Target, the Pseudomonas ribosome hibernation-promoting factor (HPF/YfiA family): MQIEVTGRKIELTDSIREKASIAFNKLNDHYSGMKASLIFEKEKFRFRALTEYTCDKGGVYIAEAYHEDLYHAIDLACDKLRNQLSSKRTTH

Starting design, a 70-residue minibinder: SREALEKALEREIFSKLMAFLKKLQNKHSDVLNNYPESSPEYKRAFAIMDRQYDEYEAKLRAEAAAILAQ

Predicted complex (target, then binder):
Amino acid sequence: MQIEVTGRKIELTDSIREKASIAFNKLNDHYSGMKASLIFEKEKFRFRALTEYTCDKGGVYIAEAYHEDLYHAIDLACDKLRNQLSSKRTTH
Amino acid sequence: SREALEKALEREIFSKLMAFLKKLQNKHSDVLNNYPESSPEYKRAFAIMDRQYDEYEAKLRAEAAAILAQ
Repeated sequence: MQIEVTGRKIELTDSIREKASIAFNKLNDHYSGMKASLIFEKEKFRFRALTEYTCDKGGVYIAEAYHEDLYHAIDLACDKLRNQLSSKRTTH
Repeated sequence: SREALEKALEREIFSKLMAFLKKLQNKHSDVLNNYPESSPEYKRAFAIMDRQYDEYEAKLRAEAAAILAQ
């Protein structure tokens, strides 16, 4: 799975990139994906994680989360992606 | 439906933001590649990119909000 992480208003460390990779690979274990992208931003009092997840089945899912802790912001965004991915789509 | 429209707008915004960010990085690539991150030149390039990105995102989100408004 291709993983792309871009930082805004923050210098991305290897630790931040690794956290994102771990979080996206956990999603990939259950929801096979082609690409995961993260735009990560430091705000004055919190961090913003804006992410897009592209499934092998062709679905594209976007989530946004904020948290005072950097790693929690990434986890929350991925939790929101998981909630969307786990939802069964009933269509008629 | 409103939910489908909201999701479509979110995907369009993300796509445009990602493309714009890459364009900004390419525009400033000489500075980003040839100056240390601690340098005033590098920091100035980042500040310009950050401001332009913020302005563009605000524009895109305002446009989406106008589409969603009655």

The site is a face of the target's β-sheet and an adjoining loop. Binder helix 1 lies across target T6, I39, L50, I62 and their neighbours, while helix 2 faces a charged edge formed by target R8, K9, E41 and R48. All structures and binding outcomes here are computed, not measured.

## Mutant 1: D50G

As long as D50G is included, the binder is predicted to underperform the running best, here the starting design. Binder D50, in helix 2, makes a backbone hydrogen bond with target R8 and rests against K9. The mutant has no reliable pose. Glycine removes an acid beside basic residues and tends to loosen helices, and either could matter.

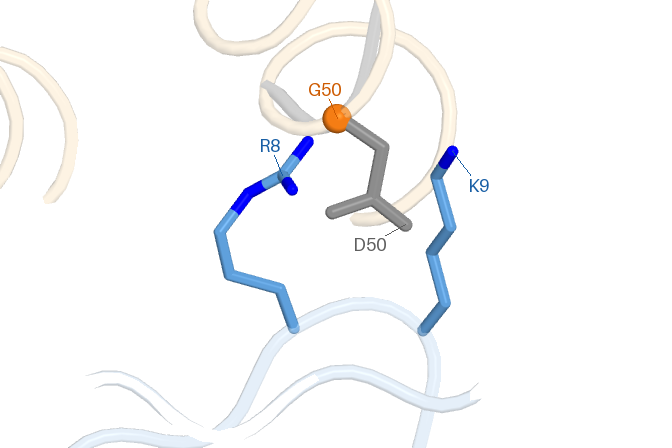
D50G near target R8 and K9, overlaid on the earlier pose, with the old side chain gray, the new orange and target residues blue. These views use one predicted model apiece and draw its polar contacts as dashes; the text goes by what most predictions agree on, which may be fewer bonds.

## Mutant 2: L21R/D50N

When L21R/D50N is applied, contact with the target should weaken. Binder L21, in helix 1, sits against target T6, and arginine there would bring positive charge near target R8 just as D50N removes a negative one. Repulsion is plausible, but the pose is uncertain and neither edit is isolated.

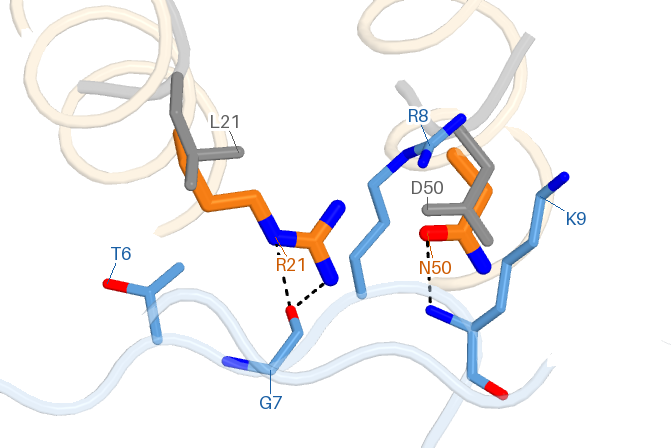
L21R/D50N with target T6, G7, R8 and K9.

## Mutant 3: F14E/A47Q

F14E/A47Q weakens predicted binding. Binder F14, in helix 1, spreads its ring over target S37, I39, L50, T51, E52 and I62, whereas A47 in helix 2 has no consistent partner. No dependable pose emerges. The likelier cause is an acid placed on a largely nonpolar patch beside target E52.

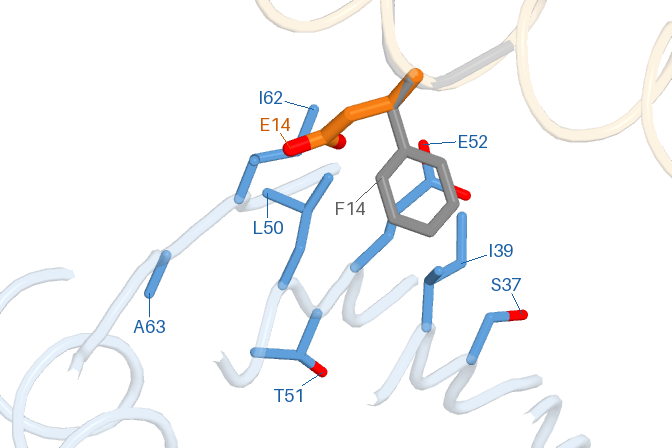
F14E overlaid on the earlier pose, with target S37, I39, L50, E52 and I62.

## Mutant 4: E37N/F46E

Once E37N/F46E is in the sequence, predicted affinity is much higher. Binder E37, in the loop between the helices, sits close to the like-charged target E11; asparagine replaces that repulsion with a hydrogen bond. In helix 2, F46 has no steady contact, and its replacement glutamate just brushes target K9. The loop change offers the clearer explanation, though the pair is tested together. Both edits carry forward.

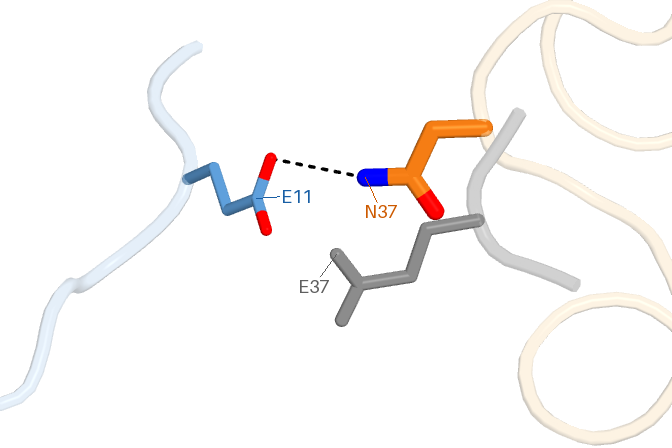
E37N with target E11.

## Mutant 5: F14L/D54Q

Predicted binding verdict, F14L/D54Q in the binder: much worsened. Leucine covers less of the sheet than the binder's F14 ring, and glutamine cannot make the salt bridges that D54, in helix 2, forms with target R8 and K9. Either loss could be responsible, and the mutant cannot be placed with confidence.

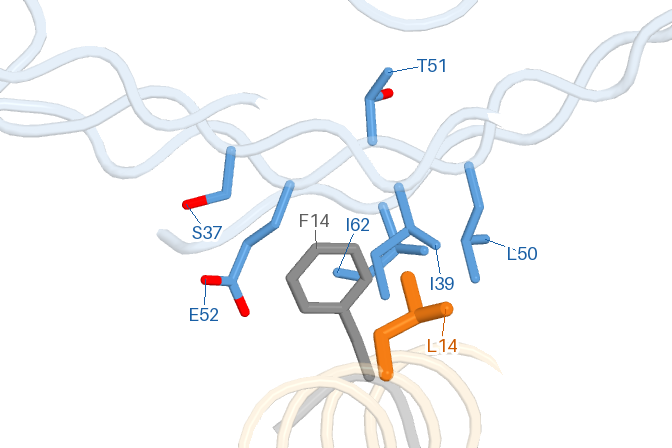
F14L overlaid on the earlier pose, with target S37, I39, L50, E52 and I62.

## Mutant 6: L21F/Y53F

With L21F/Y53F included, the binder is expected to trail the running best. Binder F21 keeps leucine's contacts with target T6 and R8 and adds I39, while F53 in helix 2 leans on R8 as tyrosine does. The pose shifts, however. Binder M18 gains target S37 and L50, F14 trades S37 for E64, and E10 and R11 lose I62 and V60, respectively. The bulkier residue at 21 may push helix 1 out of place.

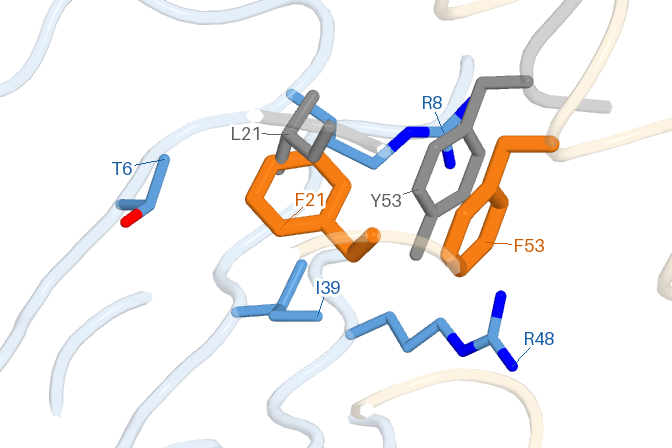
L21F/Y53F with target T6, R8, I39 and R48.

## Mutant 7: D50E

When D50E is applied, modelled binding weakens. In the running best, binder D50 also forms a salt bridge with target R8. Glutamate keeps the backbone hydrogen bond and the contact with K9 but loses that bridge, and binder N37 loses its bond to target E11. Charge alone seems insufficient here, so side-chain length probably matters too.

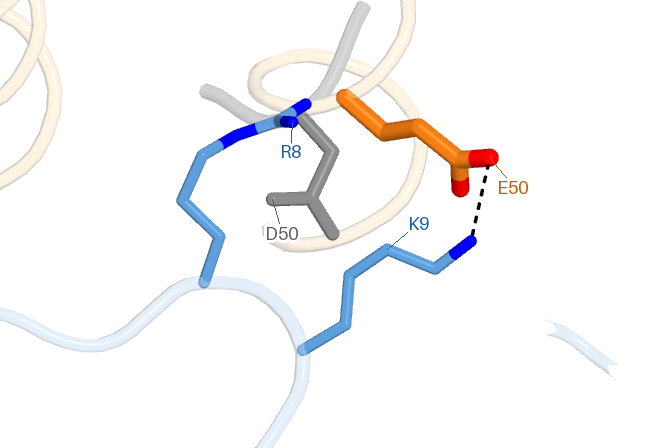
D50E with target R8 and K9.

## Mutant 8: L17Y/E57W

L17Y/E57W sharply weakens predicted binding. Binder L17, in helix 1, only grazes target I39 and L50. E57, in helix 2, pairs with target R48 despite the nearby acid E41. The edits remove that salt bridge and add large rings that may crowd the interface, though without a trustworthy pose this remains an inference.

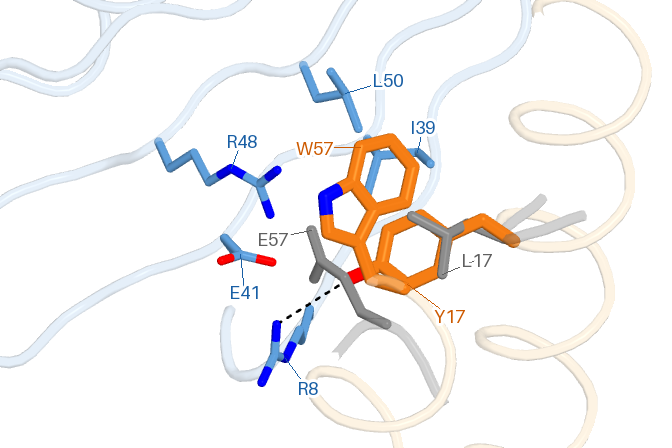
L17Y/E57W with target R8, I39, E41, R48 and L50.

## Mutant 9: Y53A

Once Y53A is in the sequence, affinity is predicted to be higher. The binder's tyrosine lies against target R8, which alanine hardly reaches, and D50 loses both its hydrogen bond and its salt bridge to R8. In exchange, binder L17 and L21 settle onto target I39, and M18 onto T6. Removing the ring apparently lets helix 1 sit closer to the sheet, outweighing the lost polar contacts. Y53A carries forward.

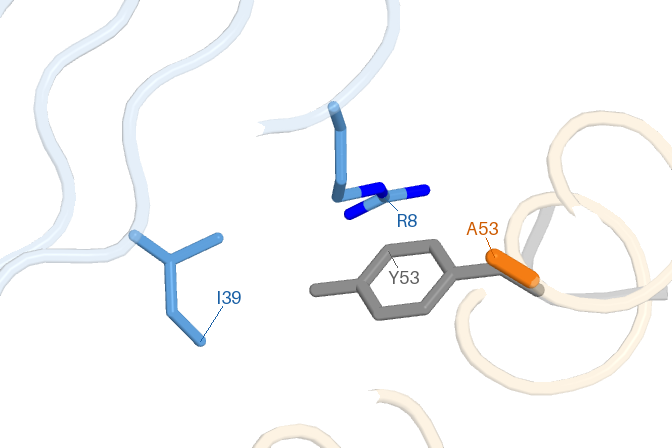
Y53A with target R8 and I39.

## Mutant 10: K23M/Y42R

Predicted binding verdict, K23M/Y42R in the binder: improved. Neither position 23 in helix 1 nor 42 in helix 2 touches the target consistently, before or after, so the contacts do not explain the gain. Both edits join the running best.

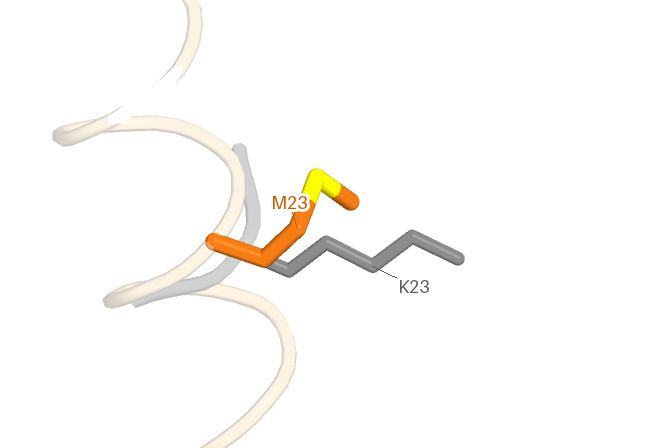
K23M, with no target residue near enough to draw.

## Mutant 11: M18I/N37E

As long as M18I/N37E is included, the binder is predicted to fall far behind the running best. Binder M18, in helix 1, spans target E4, T6 and I39; the shorter, branched isoleucine reaches only I39. N37E swaps the hydrogen bond to target E11 for the original repulsion. Binder R42 gains a salt bridge with E11, which apparently does not make up for these losses.

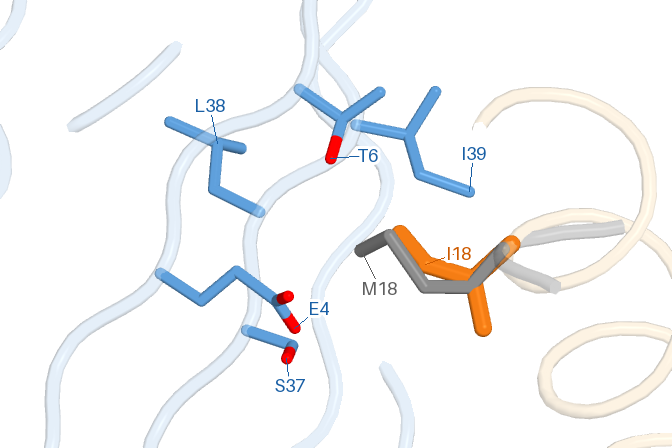
M18I with target E4, T6, S37, L38 and I39.

## Mutant 12: L17Q/L21K

When L17Q/L21K is applied, contact with the target should weaken greatly. Both binder leucines now cover target I39, and L21 also touches T6 and R8. The mutant finds no convincing pose. Polar side chains probably suit this nonpolar spot poorly, and lysine may also repel R8.

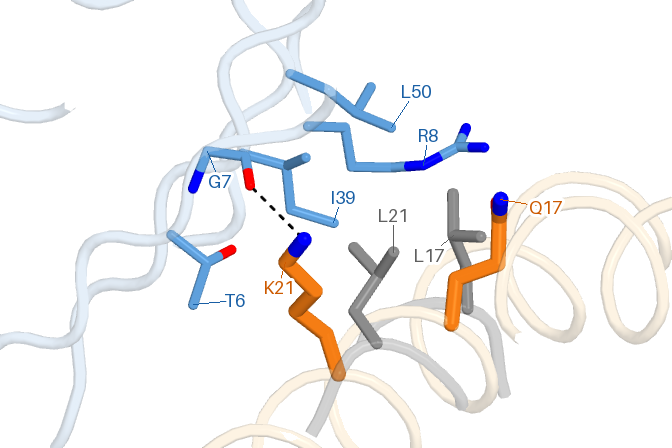
L17Q/L21K with target T6, G7, R8, I39 and L50.

## Mutant 13: F14Y/M18D

F14Y/M18D greatly weakens modelled binding. Binder Y14 keeps most of the ring's packing, adds target I62 and hydrogen bonds to S37, including its backbone. D18 gives up methionine's packing on target E4, T6 and I39 and sets an acid beside E4. That makes M18D the stronger suspect, but tyrosine is not tested alone.

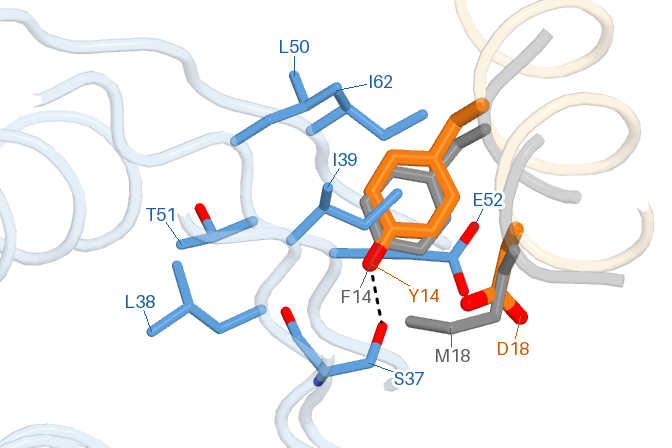
F14Y/M18D with target S37, I39, L50, E52 and I62.

## Mutant 14: F14M/N37R

Once F14M/N37R is in the sequence, expected affinity is much lower. Binder R37 replaces a hydrogen bond with packing and a salt bridge to target E11, which looks favourable. M14 covers much the same patch as phenylalanine, losing target S37 and gaining I62, while binder M18 slips off T6. A flexible chain may seat helix 1 less well than a flat ring, although the contacts alone do not account for so large a drop.

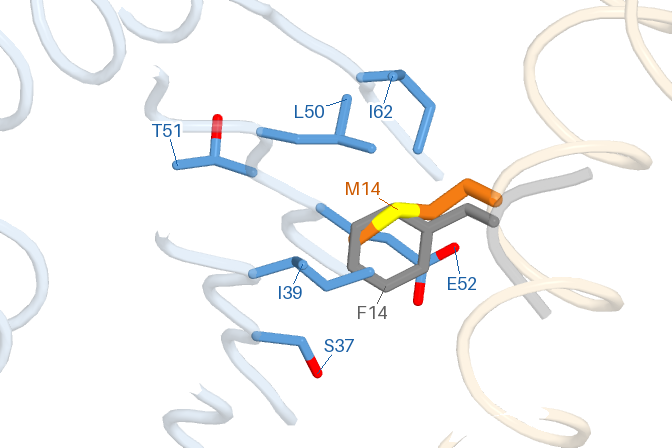
F14M with target S37, I39, L50, E52 and I62.

## Mutant 15: L17K

Predicted binding verdict, L17K in the binder: much worsened. Binder L17 rests on target I39, and with lysine there the pose is unresolved. This lone edit shows that position 17 matters despite its modest contact. Lysine probably pays to bury its charge, with target R8 and R48 nearby.

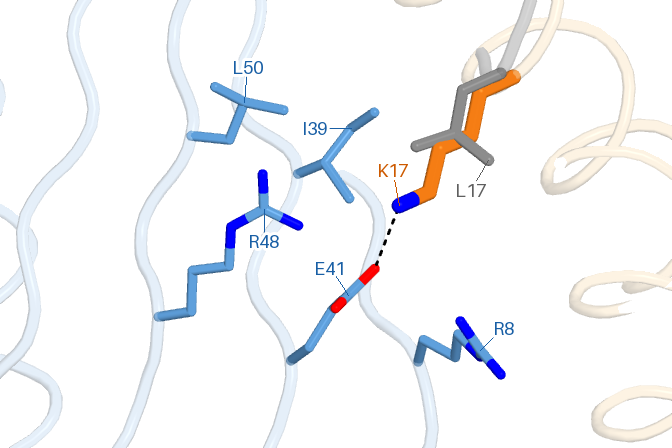
L17K with target R8, I39, E41, R48 and L50.

## Mutant 16: E10D/Q25K

With E10D/Q25K included, the binder should track the running best closely. Both helix 1 positions start with only glancing contacts. Binder D10 now packs against target I62, while K25 lies on T6 and hydrogen bonds to the backbone of G7. These peripheral additions bring no clear predicted gain, and neither is kept.

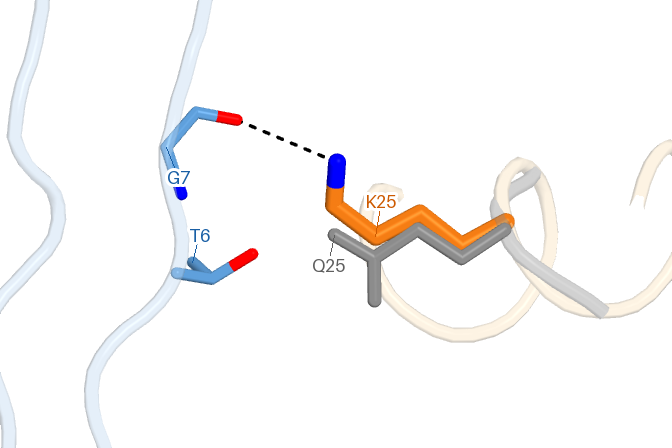
Q25K with target T6 and G7.

## The resulting design

The overall best is mutant 10, carrying K23M/E37N/Y42R/F46E/Y53A. Its modelled interface is confident, and it is predicted to bind far better than the start.

Final sequence: SREALEKALEREIFSKLMAFLKMLQNKHSDVLNNYPNSSPERKRAEAIMDRQADEYEAKLRAEAAAILAQ

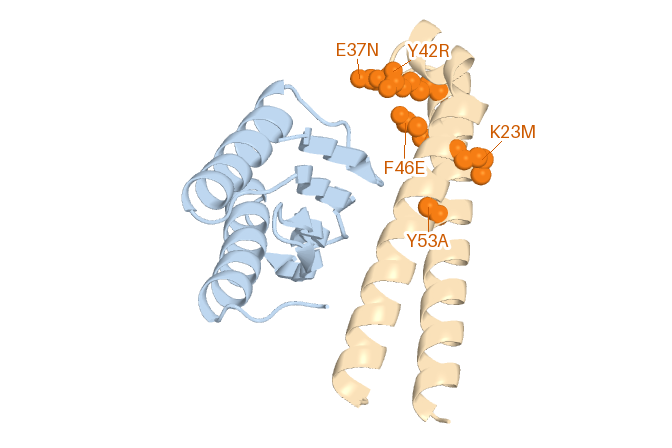
The whole final complex, target pale blue and binder pale orange, with side chains that differ from the start as orange spheres.

## What this target wants

The predictions favour a nonpolar helix 1 face on the sheet around target I39. Binder F14 supplies a flat ring over target I39 and L50, M18 a long, unbranched chain reaching T6, and L17 and L21 medium-sized aliphatic cover. Every mutant altering these positions fares worse, although only L17K does so in isolation. At the margins, binder R11 lies on target V60 and I62, and K22 pairs with target E4.

Along the charged edge, the predictions favour acids on helix 2: binder D54 for target R8 and K9, and E57 for R8 and R48. At binder position 50, beside target K9, aspartate does better than glycine or glutamate. Alanine at 53 does better than tyrosine, apparently by leaving room for helix 1 to pack. In the binder loop, the best designs have a neutral hydrogen-bonding asparagine at 37, facing target E11.

The things to avoid, on these predictions, are charges in the nonpolar face, extra bulk at binder positions 17 and 21, and acids against target E4 or E11. An added contact is no guarantee of a better design, since several mutants gain one with no predicted benefit.